# Mutating a nanobody against a Haladaptatus DUF7344 domain

The nanobody covers a surface of helices and connecting loops on a DUF7344 domain-containing protein from Haladaptatus, where hydrophobic side chains lie among charged ones. All structures here are computer models, and every effect on binding is predicted by evaluating those models rather than measured.

Target: MAETRDDQRDDRTAVRRRTGITSSFRRAIQTLGLNALLRLPPEVYDALSSEHRRTVIGYLHENDGKATMAELATHLVTAGVESDEKRARTALRHIHLPKLAEGGLVEWVPHRETVVFGCLMGQ

Starting nanobody: QVQLQESGGGLVQPGGSLRLSCAASGDTFLIIGVGWYRQAPGHQRELVAVKIIRRSPEYTESVKGRFTISRDNARKMVYLQMNSLKPEDTAVYYCNAIKLRVTPDPVDAEDYWGQGTQVTVSS

The two are predicted to dock like this:
Amino acid sequence: MAETRDDQRDDRTAVRRRTGITSSFRRAIQTLGLNALLRLPPEVYDALSSEHRRTVIGYLHENDGKATMAELATHLVTAGVESDEKRARTALRHIHLPKLAEGGLVEWVPHRETVVFGCLMGQ
Amino acid sequence: QVQLQESGGGLVQPGGSLRLSCAASGDTFLIIGVGWYRQAPGHQRELVAVKIIRRSPEYTESVKGRFTISRDNARKMVYLQMNSLKPEDTAVYYCNAIKLRVTPDPVDAEDYWGQGTQVTVSS
Repeated sequence: MAETRDDQRDDRTAVRRRTGITSSFRRAIQTLGLNALLRLPPEVYDALSSEHRRTVIGYLHENDGKATMAELATHLVTAGVESDEKRARTALRHIHLPKLAEGGLVEWVPHRETVVFGCLMGQ
Repeated sequence: QVQLQESGGGLVQPGGSLRLSCAASGDTFLIIGVGWYRQAPGHQRELVAVKIIRRSPEYTESVKGRFTISRDNARKMVYLQMNSLKPEDTAVYYCNAIKLRVTPDPVDAEDYWGQGTQVTVSS
């Protein structure tokens, strides 16, 4: 079977599914993506709701799923999401990495310098 | 893009066991859900098992207690252990993965499907 998620030609002229409400005729019976979005736990949505946390995820994507606290802090400053590295490290340690870990998107615990993306299934 | 390749199907006697494997390759970043579907001749594709991040695995009623979905993130593998197989389990089994897109709107998701692997339980 070929990839079937994306055969909604009329519905796809200008748009992809964004909220899982896309109703492609050819994908109606195979909308696993819609079901998954509707069933995502609140902590996953919360983890992805912040520009900071999405920026961290993007960095991990570009760096083989791994980064040190120092690298992430520098990146948040370089990306313009934080003002300085000390503030970035504090926010990462006490706010952002805990929320990403709660959502299952990274493997990280307090006092650990390395952050690893929880790829495939998260957790 | 993500490529999914199933293996482990075959012919087995009623009461027997099989373990299906699904190898993921390509850009597997932010795969937040995996599942197994099956389709018998003349039937619609039906959900068998699904694992969404931060949720317990879920199974269709007819396989509860007999089938187990699991994963190995380091190897990018998803498994379906099928025990106590019955003739009605005969079908093509498809691996499915759900990938979130790194965007300002985290509700964007894409489905990926494998080619399928045949399971035949001889009566």

Numbering is sequential along each chain, without an antibody scheme. Target residues are labelled as such; all others belong to the nanobody, whose binding loops are CDR1, CDR2 and CDR3. Each round mutates the template, the best design so far, and is compared with it.

## Round 1: Asp27 to Gln, Val107 to Asp

Asp27 in CDR1 hydrogen-bonds to target His61, while Val107 in CDR3 grazes target Thr19, Leu37 and Tyr45. The variant is a poorer predicted binder and is dropped. The pose shifts, and neither new residue holds a steady contact. Losing the hydrogen bond or placing a charge near hydrophobic side chains could be responsible.

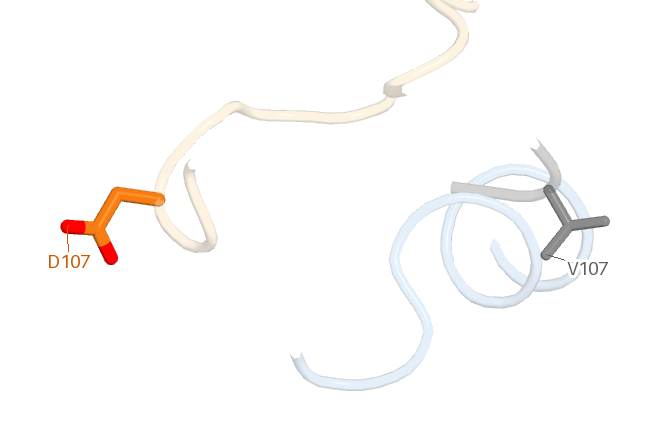
Val107 to Asp, with the old binder overlaid on the new pose and the old side chain gray, the new orange; no target residue (blue in close-ups) is near enough to draw. Dashes in these pictures mark polar contacts in a single prediction; only those that persist from model to model count as bonds in the text.

## Round 2: Ile32 to Met, Arg54 to His

Ile32 in CDR1 brushes target Leu40 and Leu120. Arg54 in CDR2 packs on target Pro41, Val44 and Gly103, forms a salt bridge with target Glu43 and hydrogen-bonds to the target's Glu102 backbone. Predicted affinity is about unchanged, so the template stays. Met32 reaches target Leu40, Val44 and Leu105, while His54 contacts only target Gly104. Added hydrophobic packing may offset the lost arginine contacts.

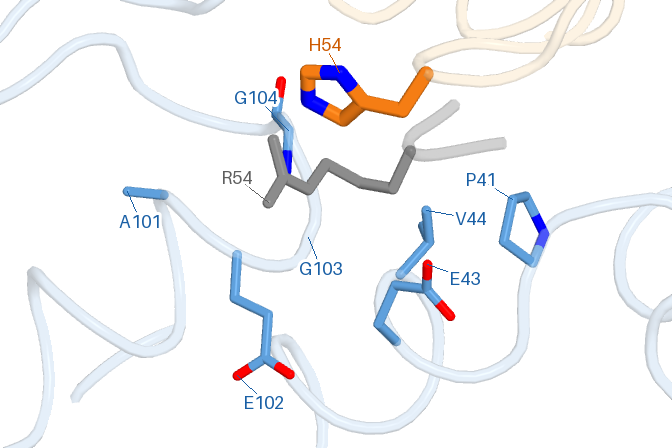
Arg54 to His, with target Pro41, Glu43, Val44 and Ala101 through Gly104.

## Round 3: Val34 to Phe, Leu100 to Gly, Tyr112 to Ile

Val34 in CDR1 rests on target Met121. In CDR3, Leu100 lightly touches target Leu37 and Leu48, and Tyr112 has no steady partner. The variant ranks far lower and is discarded. It cannot be placed reliably on the target, so contacts offer no explanation, though phenylalanine could crowd its neighbours and glycine loosen the loop.

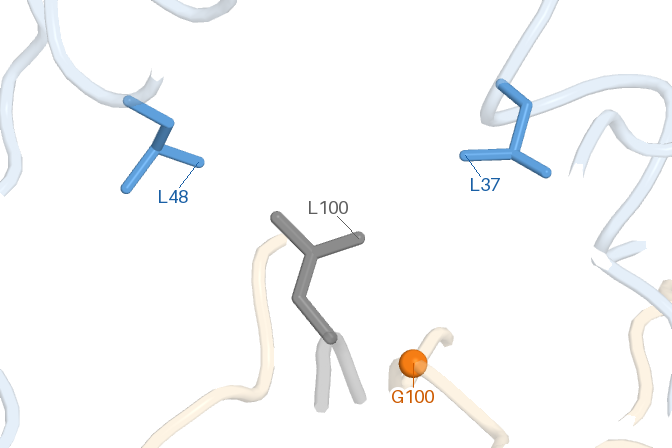
Leu100 to Gly, overlaid on the template's pose, with target Leu37 and Leu48.

## Round 4: Arg54 to Lys, Glu58 to Leu

These CDR2 residues both form salt bridges, Arg54 with target Glu43 and Glu58 with target Arg39. The mutations are predicted to impair binding and are not kept. Lys54 retains target Glu102 and Gly103 but loses target Pro41, Glu43 and Val44, and Leu58 finds no partner. The combined loss of packing and charge pairing may explain the decline.

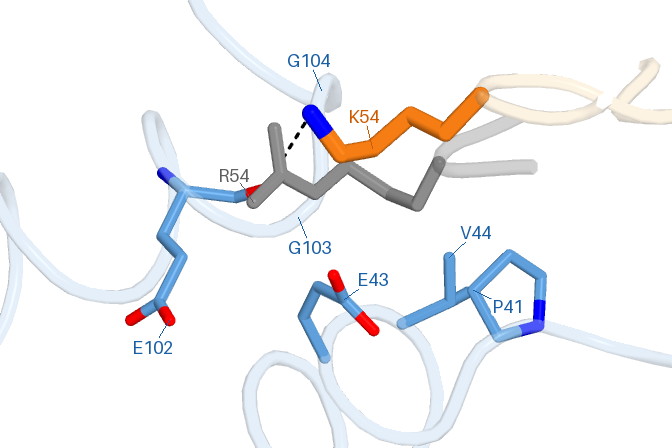
Arg54 to Lys, with target Pro41, Glu43, Val44 and Glu102 through Gly104.

## Round 5: Glu110 to Ala, Tyr112 to Phe

In CDR3, Glu110 pairs with target Arg16, and Tyr112 makes no lasting contact. The variant ranks about level with the template, which stays. Neither new residue engages the target. The salt bridge may be worth little, or its loss may be balanced as Arg101 moves away from the like charge of target Arg16.

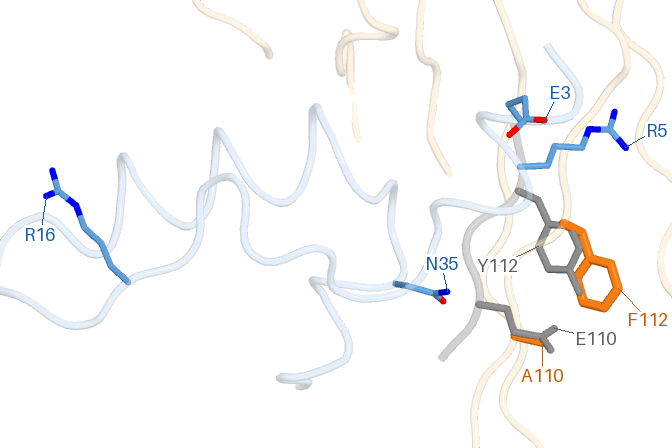
Glu110 to Ala and Tyr112 to Phe, with target Glu3, Arg5, Arg16 and Asn35.

## Round 6: Leu30 to Tyr, Ile32 to Leu, Leu100 to Asn

Leu30 in CDR1 packs against target Ile57 and Phe117, while Ile32 and Leu100 skim target leucines. Predicted affinity is much lower, and the template stands. No dependable pose emerges. Polar groups at positions 30 and 100 may suit these hydrophobic surroundings poorly.

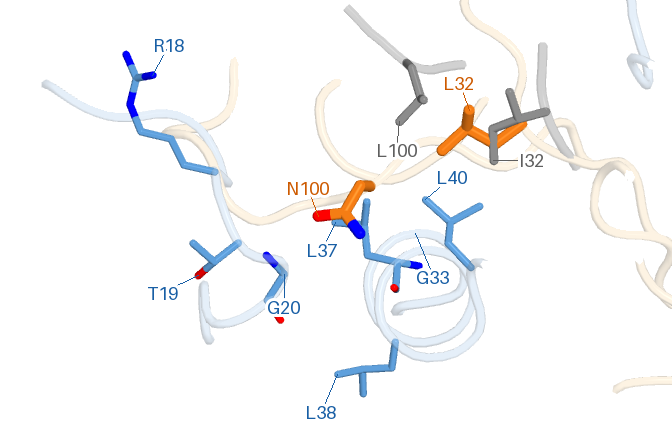
Leu100 to Asn and Ile32 to Leu, overlaid on the template's pose, near target Arg18, Leu37, Leu38 and Leu40.

## Round 7: Leu30 to Asn, Ile32 to Thr, Asp108 to Pro

Leu30 and Ile32 face the same hydrophobic partners, and Asp108 in CDR3 forms a salt bridge with target Arg18. This is a far poorer predicted binder and is set aside. Its placement is too uncertain to assign contacts. CDR1 becomes more polar while proline constrains CDR3, and either could be costly.

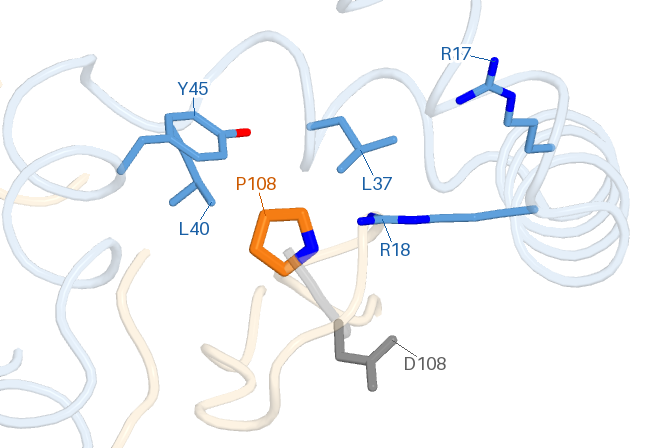
Asp108 to Pro, with target Arg17, Arg18, Leu37, Leu40 and Tyr45.

## Round 8: Phe29 to Met, Ile52 to Leu, Leu100 to Ser

Phe29 in CDR1 lies against target Ile57, Leu60, His61 and Phe117. Ile52 in CDR2 packs on target Ala36, and Leu100 grazes target Leu37 and Leu48. The variant ranks far lower and is dropped, again without a trustworthy pose. Every smaller or polar replacement of Leu100 has ended this way, suggesting that its hydrophobic bulk matters, although other mutations always accompany it.

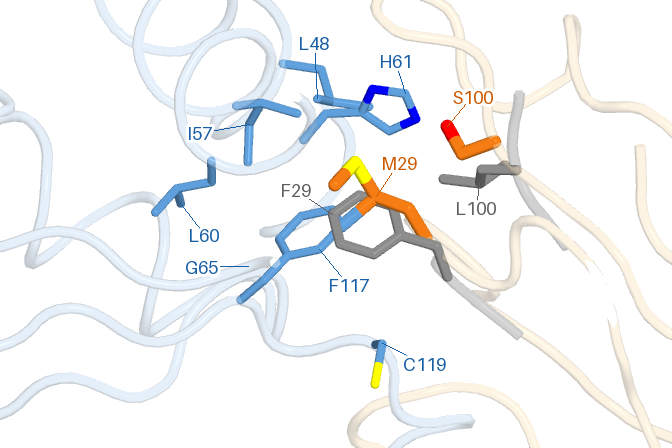
Phe29 to Met and Leu100 to Ser, near target Leu48, Ile57, Leu60, His61 and Phe117.

## Round 9: Ile32 to Val, Asp105 to Ser

Ile32 is only loosely in contact with target Leu40 and Leu120, as is Asp105 in CDR3 with target Arg18. The pair is predicted to improve binding, and the variant becomes the template. Val32 packs on target Leu40, while Ser105 brushes target Arg54. In the shifted pose, Ile52 also reaches target Leu40. The shorter valine may let the loops settle around that leucine, though the serine could contribute too.

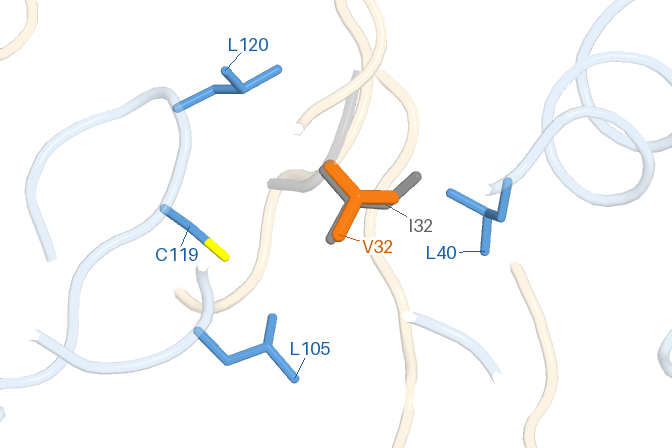
Ile32 to Val, with target Leu40, Leu105, Cys119 and Leu120.

## Round 10: Ile31 to Leu, Asp108 to Tyr

Ile31 in CDR1 shares a backbone hydrogen bond with target Leu120 and packs on target Met121; Asp108 now has no steady partner. Predicted affinity is lower, so neither mutation is retained. Leu31 packs on target Leu120 without the hydrogen bond, and Tyr108 gains nothing. Isoleucine, branched close to the backbone, may better support the extended shape that this bond needs.

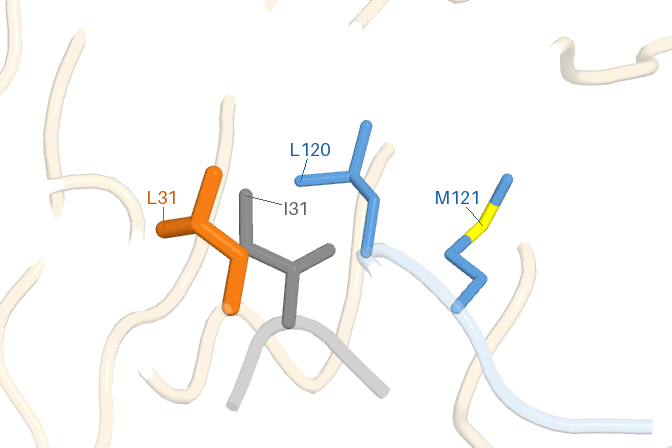
Ile31 to Leu, with target Leu120 and Met121.

## Round 11: Phe29 to Thr, Val50 to Asp, Arg101 to Asp

Phe29 covers target Ile57, Leu60, His61 and Phe117, Val50 in CDR2 grazes target Arg39, and Arg101 in CDR3 is unengaged. Predicted binding is essentially the same, and the template remains. Thr29 keeps target Phe117 and hydrogen-bonds to target His61, while neither aspartate gains a firm contact. The polar bond may partly replace the ring's packing.

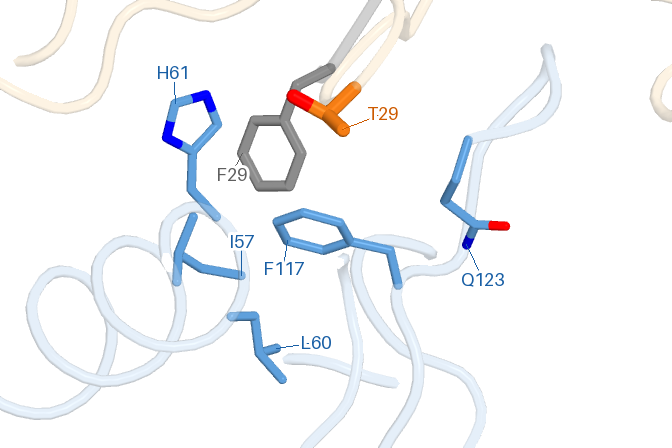
Phe29 to Thr, with target Ile57, Leu60, His61, Phe117 and Gln123.

## Round 12: Leu30 to Met, Ile53 to Val

Leu30 now packs on target Phe117, and Ile53 in CDR2 on target Val44 and Leu120. The variant ranks lower and is not kept. Met30 adds target Leu48, Ile57 and Leu105, but Val53 loses target Val44. The methionine's wider reach brings no net gain, perhaps because shortening residue 53 costs more.

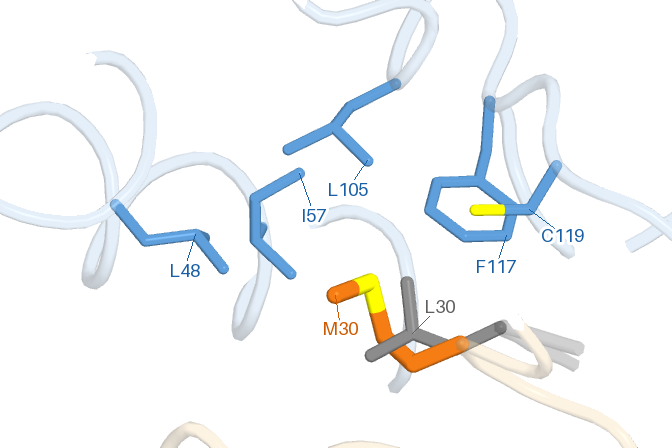
Leu30 to Met, with target Leu48, Ile57, Leu105, Phe117 and Cys119.

## Round 13: Ile53 to Pro, Asp108 to Gly

Ile53 spans target Val44 and Leu120, whereas Asp108 lacks a stable contact. The result is a poorer predicted binder, leaving the template in place. Pro53 keeps only target Leu120, Gly108 skims target Leu32 and Leu37, and Ile52 slips off target Leu40. Proline may both underfill the site and distort CDR2.

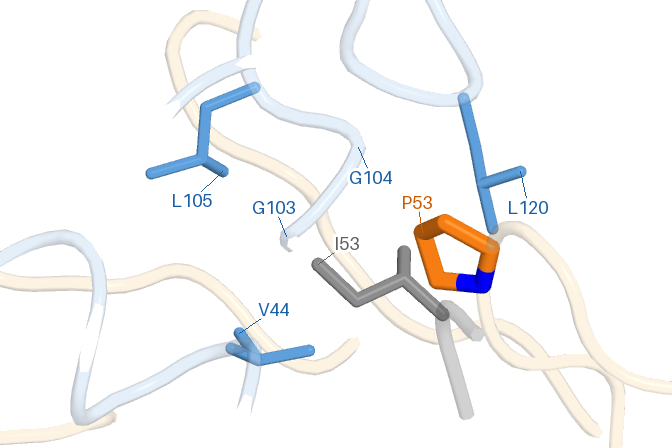
Ile53 to Pro, with target Val44, Gly103, Gly104, Leu105 and Leu120.

## Round 14: Phe29 to Asp, Val50 to Phe, Leu100 to Phe

Phe29 occupies its patch around target Phe117, Val50 brushes target Arg39, and Leu100 now packs on target Leu40. These mutations are predicted to impair binding severely and are discarded. Asp29 contacts target His61 and Phe117, Phe50 has no steady partner, and Phe100 reaches target Leu40, Val44 and Leu48. The contacts do not explain so large a drop; partly burying a charge or crowding by the new rings might.

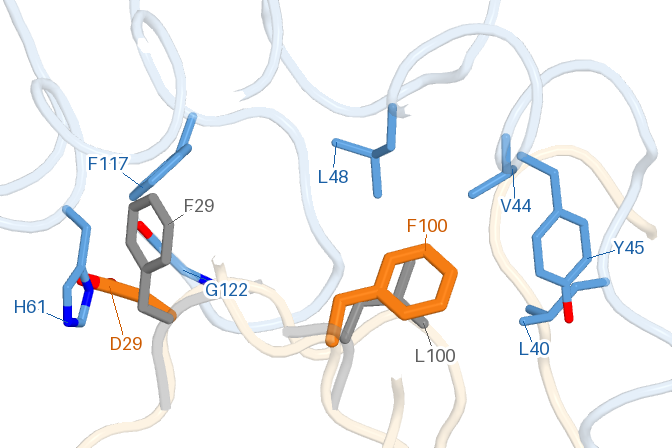
Phe29 to Asp and Leu100 to Phe, with the old binder overlaid on the new pose, near target Leu40, Val44, Leu48, His61 and Phe117.

## Round 15: Ile53 to Val, Asp111 to Asn

Ile53 packs on target Val44 and Leu120, and Asp111 in CDR3 lightly touches target Thr31 and Gly33. The variant ranks lower, so the template stays. Asn111 remains marginal, and Val53 again loses target Val44. This recurring pattern suggests that position 53 needs isoleucine's length, though it is never mutated alone.

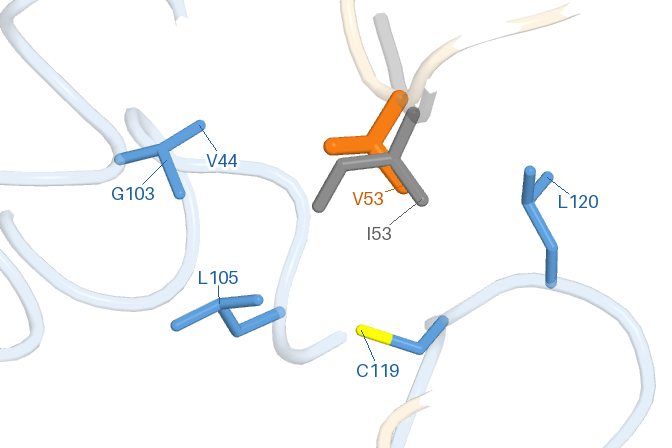
Ile53 to Val, with target Val44, Gly103, Leu105, Cys119 and Leu120.

## Round 16: Gly33 to Ala, Arg54 to Lys, Asp111 to Asn

Gly33 in CDR1 grazes target Leu120, and Asp111 target Thr31 and Gly33. Arg54, no longer paired with target Glu43, packs on target Pro41, Gly103 and Gly104 and hydrogen-bonds to the target's Glu102 backbone. This variant is a better predicted binder and becomes the template. Lys54 preserves those contacts, Ala33 still only grazes, and Asn111 packs on target Leu32. Alanine may stiffen CDR1, and neutral asparagine may sit more easily against leucine. Lys54 and Asn111 each appeared in a lower-ranked variant, so context probably matters.

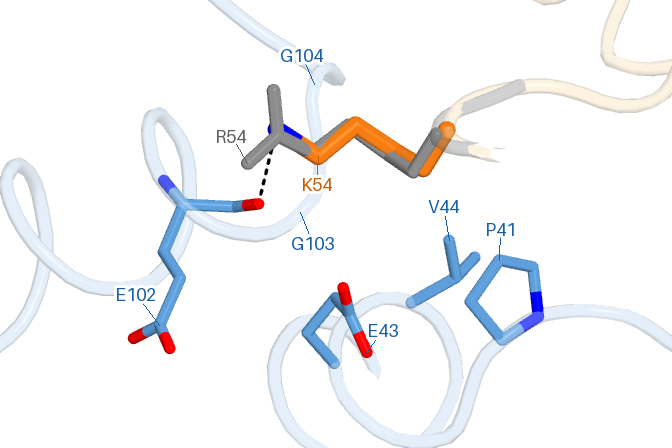
Arg54 to Lys, with target Pro41, Glu43, Val44 and Glu102 through Gly104.

## Round 17: Lys99 to Arg, Pro106 to Glu

In CDR3, Lys99 just reaches target His61, and Pro106 packs on target Gly20. Predicted affinity is higher, and both mutations are kept. Arg99 hydrogen-bonds to target His61, while Glu106 lightly touches target Gly20 and Arg54. Arginine's longer reach plausibly helps, and glutamate may benefit from the nearby positive charge.

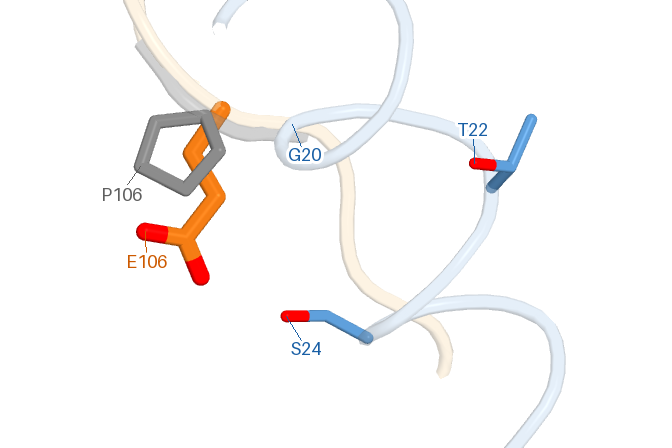
Pro106 to Glu, with target Gly20, Thr22 and Ser24.

## The resulting design

The best design combines the mutations of rounds 9, 16 and 17. It ranks far higher than the start, with a confidently modelled interface.

Final nanobody: QVQLQESGGGLVQPGGSLRLSCAASGDTFLIVAVGWYRQAPGHQRELVAVKIIKRSPEYTESVKGRFTISRDNARKMVYLQMNSLKPEDTAVYYCNAIRLRVTPSEVDAENYWGQGTQVTVSS

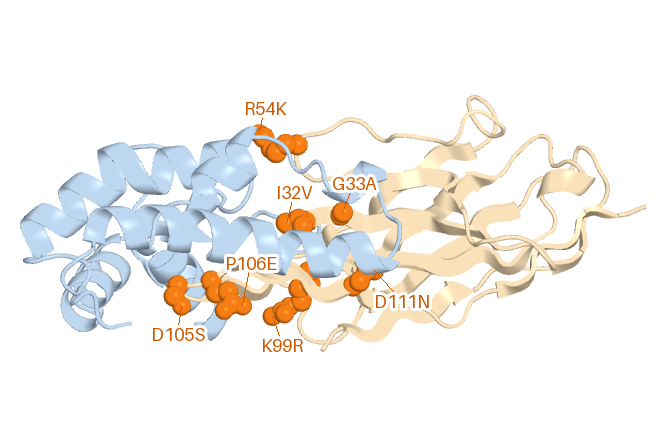
The final complex, target pale blue and nanobody pale orange, with side chains that differ from the start as orange spheres.

## What this target wants from a binder

The predictions favor well-fitted hydrophobic side chains. In the final model, Phe29 and Leu30 cover target Phe117, Val32 and Ile52 meet target Leu40, Ile53 packs on target Gly104, Cys119 and Leu120, and Leu100 lies on target Phe25 and Leu48. Position 29 also tolerates threonine in one combination.

Hydrogen bonds complete the modelled interface. Asp27 and Arg99 engage target His61, while Ile31, Lys54, Arg55 and Val107 bond to the target's backbone at Leu120, Glu102, Arg39 and Gly20, respectively. The starting salt bridges appear dispensable, since none survives.

The predictions disfavor shortening Ile53, replacing Leu30, Ile31 or Leu100, and introducing large rings at positions 34 or 50. Extra contacts alone do not ensure a higher rank. Because every round combines mutations, these preferences for individual positions remain inferences.